Designing a minibinder against the toxin CcdB

A histidine sits in a loop of CcdB, offering a binder both a ring to lean against and nitrogens for hydrogen bonding. Our target is a bacterial toxin that poisons DNA gyrase, and our binder is a helical miniprotein of 76 residues. Every structure and outcome here is computed, with binding judged from predicted interfaces and never measured.

The target sequence: MNQGTIFRRPDNPDYPYFVIAQSEPLESLNTRVIIPFVRWRPALPGMSKINPIVVIGDEKYILMTHLIQTVYLHELNEEDIHSYRAELRDTLVNAVDFLVTGS

The starting binder: SKIREKVAKLLGKVADKLDKIVKKKVKDPEKRQEFKDQVELQISMFFDYLKKGLSPQQVIFFILFLIHLAKSYINS

Here is the predicted structure of the unmutated complex.
Amino acid sequence: MNQGTIFRRPDNPDYPYFVIAQSEPLESLNTRVIIPFVRWRPALPGMSKINPIVVIGDEKYILMTHLIQTVYLHELNEEDIHSYRAELRDTLVNAVDFLVTGS
Amino acid sequence: SKIREKVAKLLGKVADKLDKIVKKKVKDPEKRQEFKDQVELQISMFFDYLKKGLSPQQVIFFILFLIHLAKSYINS
């Protein structure tokens, strides 16, 4: 379960996807760092650097980087994997970096 | 829970401090209200998403986000 793996959350219509933000050198840990997505809507904040827009299944979603959390690996089911988006590495790193540093 | 109540009080205090700063630096009353509404929405989403437990790191990252949000209104 590498960085950029997008999971479905079928029992959570408000937060229908999340992504593994943790890099591969940490894969021996029994935990994973995840960031949830919400569907794009105009009422959400315009913090584009922290909350970039990502297209999943032809729909726009907002990466809620400030809702970052750690889960145990055993809470993740491979059957819930939606897609593998390795190209999101820079998007994820830059969002977390801006959240922490403000620059 | 007792932890959630303490965090709600903390976030309320942070929101009040940021509201005062935004009022001082942002003169447009519609922008002031928009910031206030966004903070309330984001706090509501934070508690809705993190139903099971709150770690100190989750709270810290959320406070950092609220600070960035305030800065974005000040700099707009």

That histidine is His66. Around it the target presents greasy side chains, including Met47, Ile50, Leu67 and Leu99, and a more polar area with Arg9, Asp14, Tyr15 and Gln69. The binder meets them with its second and third helices. Each candidate is made from the best design so far, which we call the template, and is compared with it.

We begin with the binder's Tyr49, on the second helix. It hydrogen bonds to the target's Arg9 and Gln69 and lies against both, along with Tyr15, Pro36 and Leu67. If Y49F goes in, is the complex more or less stable? Less stable, by prediction. Phenylalanine still meets Tyr15, Pro36 and Leu67, but loses Arg9 and Gln69. Since only a hydroxyl has been removed, that group probably ties the ring to its polar neighbours.

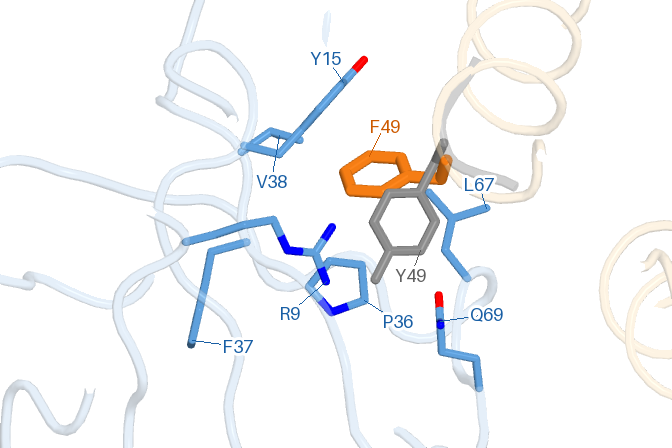
Y49F, with the old side chain in gray, the new one in orange, and target residues including Arg9, Tyr15 and Gln69 in blue. Each close-up shows one of several predicted models, with close polar atoms joined by dashes; a bond that most other predictions lack is treated as absent in the text.

On the binder's third helix, His68 rests against the target's Ile50 and Leu99 and hydrogen bonds to the backbone of Phe98 and Leu99. What does H68L do to complex formation? It is predicted to favour it. Leucine gives up the hydrogen bonds but keeps Ile50 and Leu99, while the binder's Leu41 and Phe65 gain contact with the target's Ala43 and Pro45, respectively. Leucine may suit this greasy spot better than a polar ring that is costly to strip of water. H68L enters the template.

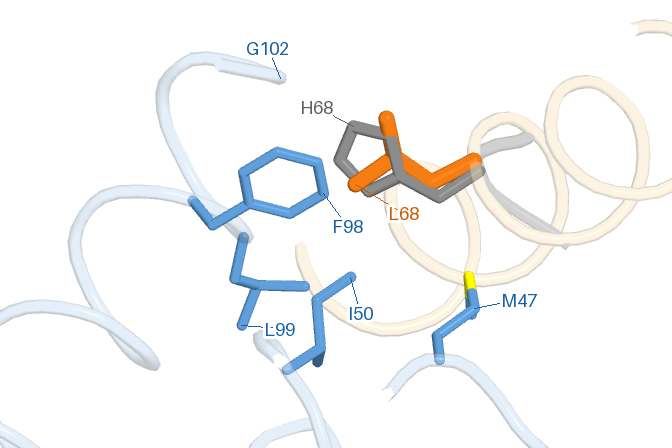
H68L beside the target's Ile50, Phe98 and Leu99.

The binder's Gln42, on the second helix, touches the target's Pro45 and hydrogen bonds to His66, while Tyr49 holds Arg9 and Gln69. Does a candidate with Q42E and Y49E bind better than the template? No, predicted binding falls sharply. Glu42 keeps the bond to His66 but loses Pro45. Glu49 forms a salt bridge with Arg9, bonds to Gln69, and still touches Tyr15, Pro36 and Leu67. A salt bridge may be poor payment for an aromatic ring, though either replacement could be responsible.

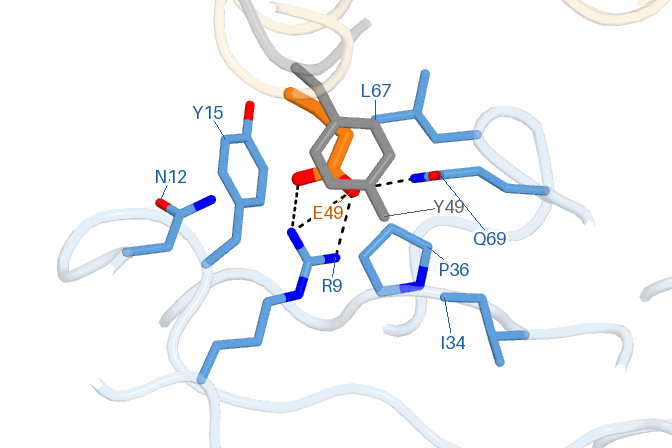
Y49E among the target's Arg9, Tyr15, Pro36, Leu67 and Gln69.

The binder's Pro29, on the second helix, has no lasting contact with the target, and Ser72, on the third, touches the target's Met47. What should we expect from P29E with S72E? Binding is likely improved. Glu29 stays clear of the target and Glu72 still meets Met47, so the contacts do not explain the gain. Glutamate suits a helix better than proline or serine generally does, which may help, but neither replacement can claim the credit alone. Both are carried forward.

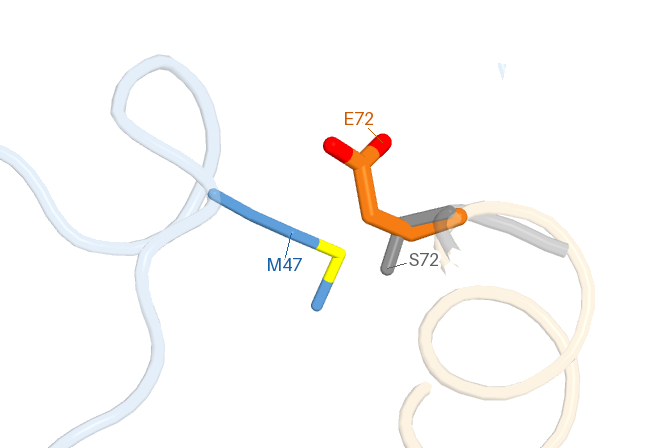
S72E next to the target's Met47.

The binder's Phe65, on the third helix, nestles among the target's Pro45, Met47, Ile50 and His66, and Glu72 touches Met47. F65M with E72D: keep or toss? Toss, as predicted binding is far worse. The model cannot place this binder reliably, so there are no new contacts to read. A flexible methionine may fill the ring's space poorly, although the shorter acid at 72 could also contribute.

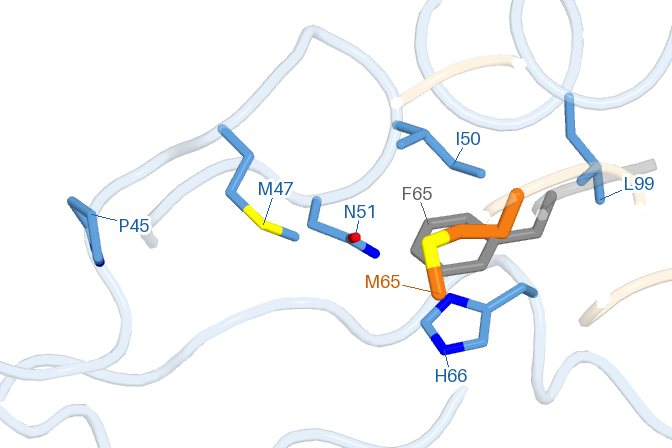
F65M with the target's Pro45, Met47, Ile50 and His66.

Leu69, on the binder's third helix, also leans on the target's Met47. Would L69K make the complex more or less stable? Much less stable, the prediction says. Lysine still reaches Met47, but the binder's Gln38 and Phe65 lose the target's Pro45, and its Phe61 loses Val100. A charge beside this greasy patch plausibly disturbs the seating of the whole binder.

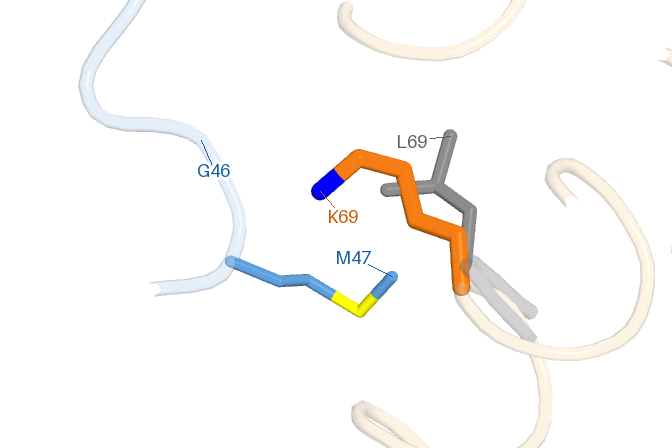
L69K near the target's Gly46 and Met47.

Asp28 lies in a binder loop and makes no regular contact with the target. How does D28S affect complex formation? It is predicted to leave it about the same. Serine stays away from the target too, which probably explains the indifference. The template keeps Asp28.

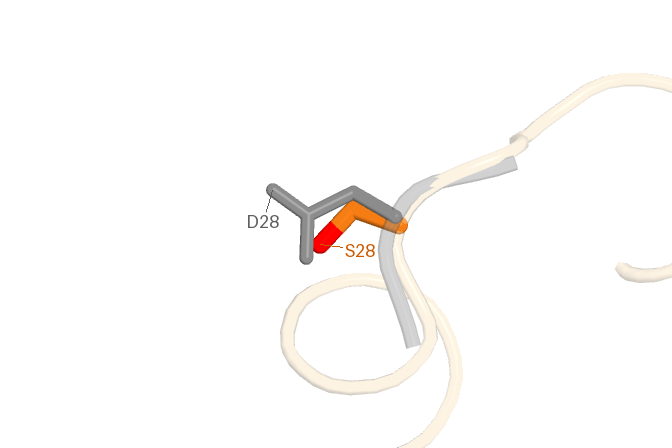
D28S, with no target residue near enough to be drawn.

On the second helix, the binder's Asp48 sits close to a like charge, the target's Asp14. Does D48E improve on the template? No, computed binding declines steeply. Glutamate remains near Asp14, and the binder's Phe61 and Phe65 lose the target's Val100 and Pro45, respectively. The longer side chain may press the two negative charges together more awkwardly, but that is an inference.

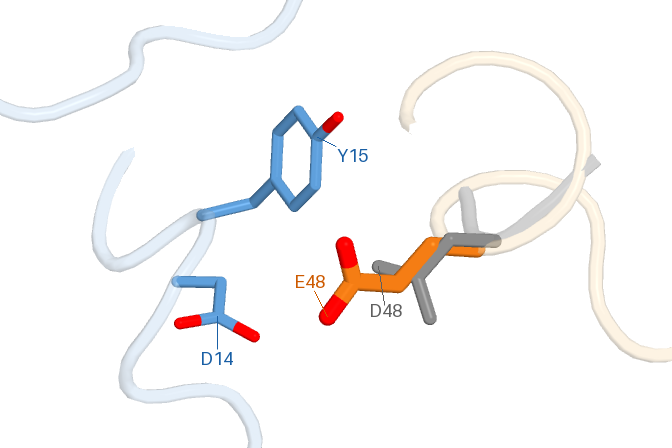
D48E beside the target's Asp14 and Tyr15.

The binder's Gln38, on the second helix, bonds to the backbone of the target's Ala43 and touches Pro45. On the third helix, Phe61 covers the target's Ile68, Leu99 and Val100, and Lys71 grazes Gly102. What is the expected result of Q38M, F61I and K71T together? Binding is likely to be severely impaired. Met38 loses the hydrogen bond and only brushes Ala43 and Pro45, Ile61 trades Val100 for His66, and Thr71 has no lasting partner. The binder's Phe46 also loses the target's Leu67. The missing bond and the smaller side chain at 61 are both plausible causes, and we cannot separate them.

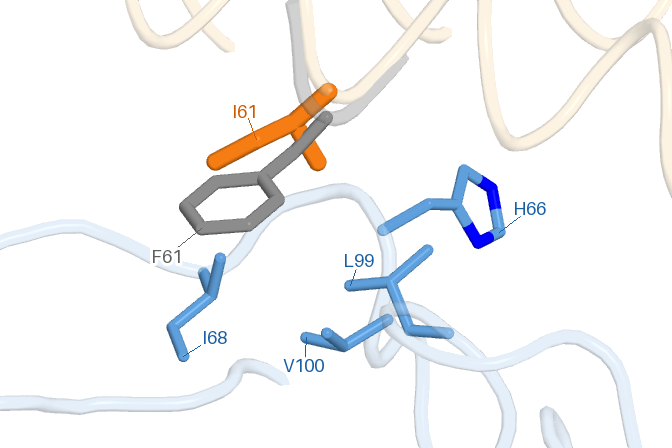
F61I with the target's His66, Ile68, Leu99 and Val100.

We return to the binder's Phe65, among the target's Pro45, Met47, Ile50 and His66. F65L on its own: keep or toss? Toss, because predicted binding worsens greatly, and no trustworthy arrangement of the complex emerges. Here the replacement is isolated. Leucine is hydrophobic too, so the size and flat shape of phenylalanine seem to matter.

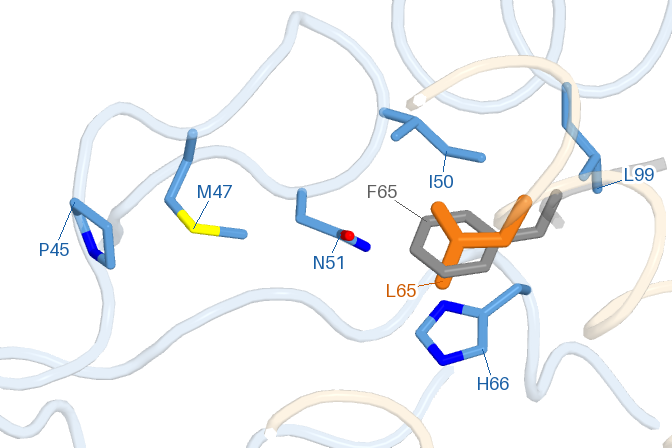
F65L amid the target's Pro45, Met47, Ile50 and His66.

The binder's Leu64, on the third helix, only skims the target's Leu99. With L64V, is the complex more or less stable? It is predicted to be far less stable. Valine skims Leu99 as well, and the binder's Leu68 loses the target's Ile50. So small a change in contacts hardly explains the result. Valine branches close to the backbone and is less comfortable in a helix, so the cost may lie within the binder.

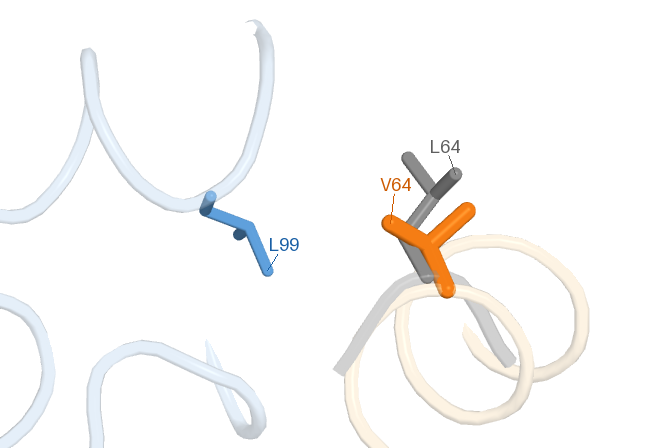
L64V near the target's Leu99.

The binder's Leu68 touches the target's Ile50 and Leu99, and Glu72 touches Met47. What do L68M and E72H do to complex formation? It is predicted to be strongly disfavoured. Met68 keeps Leu99 but exchanges Ile50 for Phe98, and His72 stays on Met47. The binder's Gln42 and Phe65 both lose the target's Pro45. Leucine's compact shape may fit better than methionine's, though the histidine could share the blame.

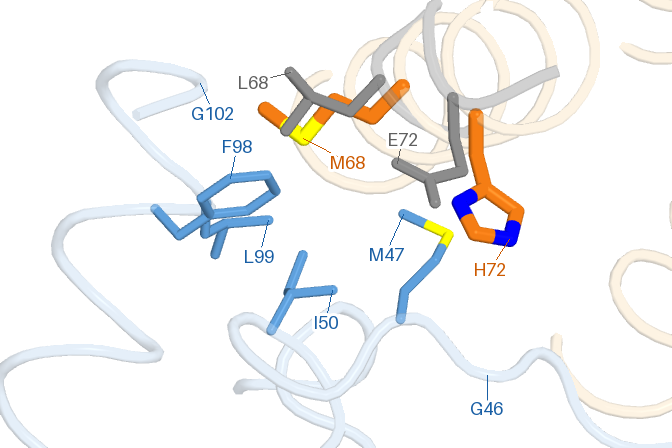
L68M and E72H with the target's Met47, Ile50, Phe98 and Leu99.

Take again the binder's Phe65, beside the target's His66, and Glu72, which like Phe65 touches Met47. Does F65L with E72R bind better than the template? No, binding is predicted to be far weaker, and the binder's position is too uncertain to describe. F65L does as much alone, so we learn little about arginine at 72.

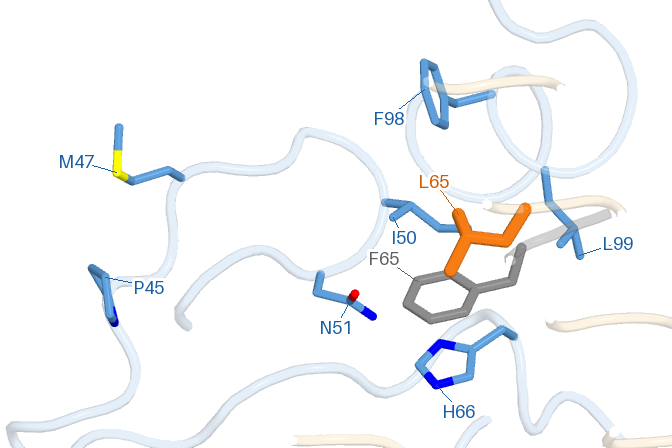
F65L surrounded by the target's Met47, Ile50, His66 and Leu99.

Met45, on the binder's second helix, bonds through its backbone to the target's Tyr15, and in the starting design its side chain reaches Val38, Leu44 and Met64. What should we expect from M45L together with E72I, at the position facing Met47? Binding is likely to be badly impaired, with no dependable model of the complex. Leucine may lack methionine's reach and flexibility, but the isoleucine prevents a firm conclusion.

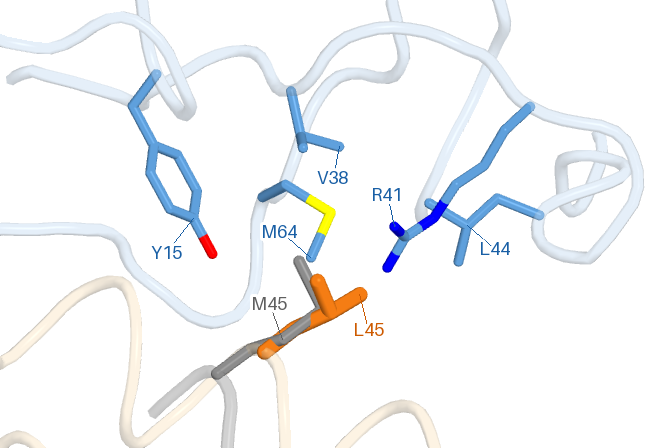
M45L among the target's Tyr15, Val38, Leu44 and Met64.

The binder's Met45 touches the target's Leu44 and Met64, while Phe62 and Phe65, on the third helix, both lie against His66. M45A, F62M and F65W: keep or toss? Toss, for predicted binding drops a long way. Ala45 retains only the backbone bond to Tyr15, and Met62 scarcely reaches His66. Trp65 keeps Met47 and His66 and makes hydrogen bonds to Asn51 and His66, but loses Pro45 and Ile50. The binder's Leu68 also parts from Ile50 and Leu99. The new bonds apparently cannot repay the lost hydrophobic contact, though no single replacement can be blamed.

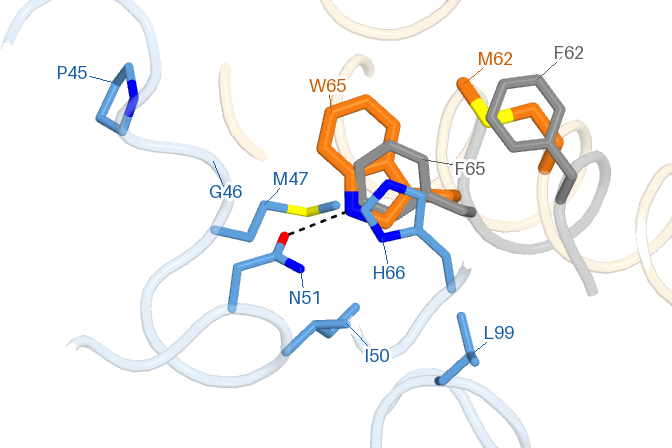
F65W and F62M with the target's Met47, Ile50, Asn51 and His66.

The binder's Lys6 and Lys20, on the first helix, have no regular target partners, and Leu50, in a loop, just brushes the target's Gln69. With K6A, K20P and L50F, is the complex more or less stable? More stable, by prediction. Ala6 and Pro20 stay off the target, while Phe50 settles against Leu67 and Gln69. The larger ring is the most visible explanation, but it is not tested alone. All three join the template.

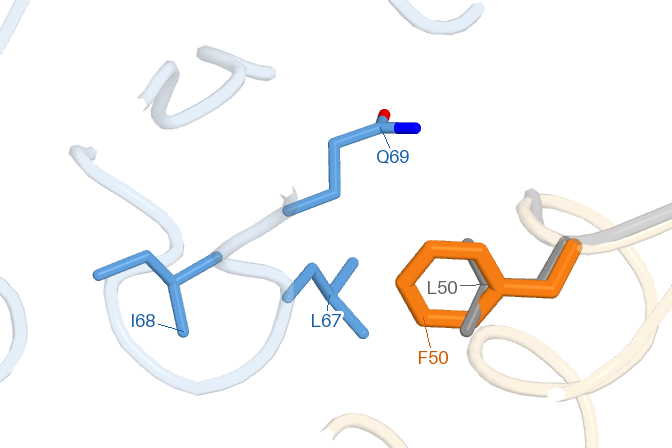
L50F beside the target's Leu67, Ile68 and Gln69.

Consider again the binder's Tyr49, bonded to the target's Arg9 and Gln69. How does Y49R affect complex formation? It is predicted to disfavour it heavily. Arginine keeps the bond to Gln69 and still touches Tyr15, Pro36 and Leu67, but brings a positive charge up to Arg9. The binder's Gln38, Gln42 and Phe65 all lose the target's Pro45. Repulsion probably contributes, and taken with the phenylalanine and glutamate candidates, this suggests that the site wants both ring and hydroxyl.

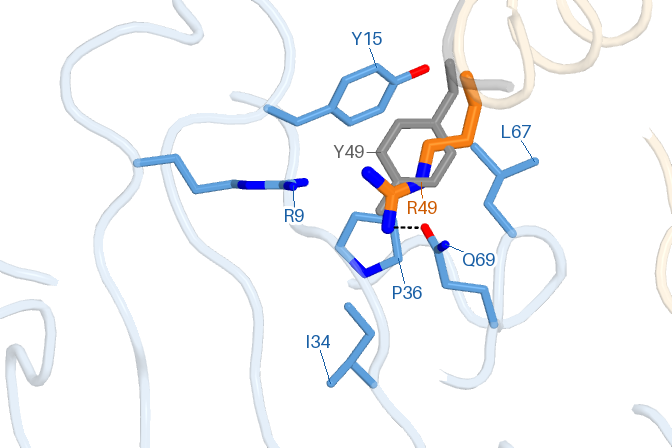
Y49R with the target's Arg9, Tyr15, Pro36 and Gln69.

The binder's loop residue Asp28 still lies away from the target. Does D28S improve binding in the present template? No, predicted binding is on a par. Serine again finds no partner, and the template stands.

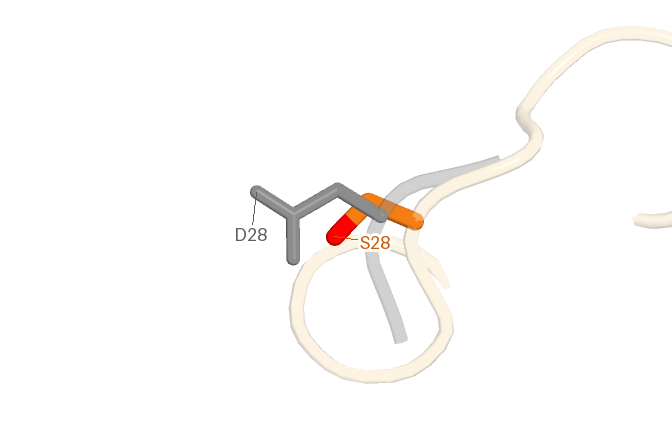
The replacement D28S, with no target residue within drawing range.

The best design overall carries K6A, K20P, P29E, L50F, H68L and S72E. It is predicted to bind far better than the starting binder, and its interface is modelled with confidence.

Its sequence: SKIREAVAKLLGKVADKLDPIVKKKVKDEEKRQEFKDQVELQISMFFDYFKKGLSPQQVIFFILFLILLAKEYINS

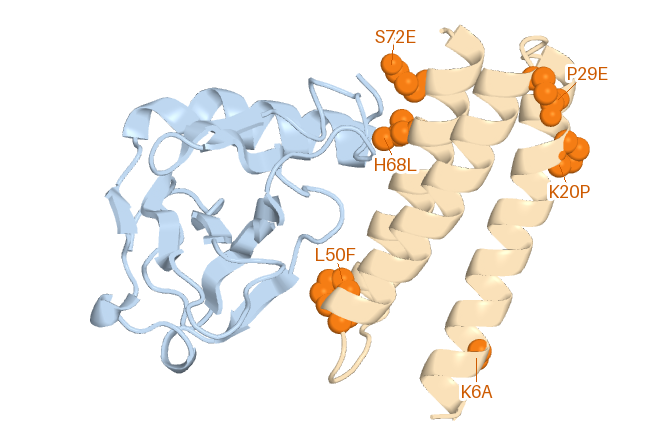
The whole final complex, with the target in pale blue, the binder in pale orange, and side chains that differ from the start as orange spheres.

What does CcdB want from a binder? The predictions favour tyrosine at binder position 49, with its ring against the target's Tyr15, Pro36 and Leu67 and its hydroxyl serving Arg9 and Gln69. They favour phenylalanine at 65, among the target's Pro45, Met47, Ile50 and His66, and leucines at 68 and 69, facing Ile50 and Leu99, and Met47, respectively.

With less certainty, since these positions change only in company, they favour the binder's Met45 against the target's Leu44 and Met64, Phe50 against Leu67 and Gln69, Phe61 against Ile68 and Leu99, and Phe62 against His66. The same caution applies to the binder's Gln38 and Gln42, which hydrogen bond to the target's Ala43 backbone and His66, and to Glu72 beside Met47.

The predictions argue against a charge at binder position 49, lysine at 69, a smaller side chain at 65, valine at 64, and a longer acid at 48 near the target's Asp14. On the whole they favour closely fitted hydrophobic side chains, with neutral hydrogen-bonding groups where the target offers a partner.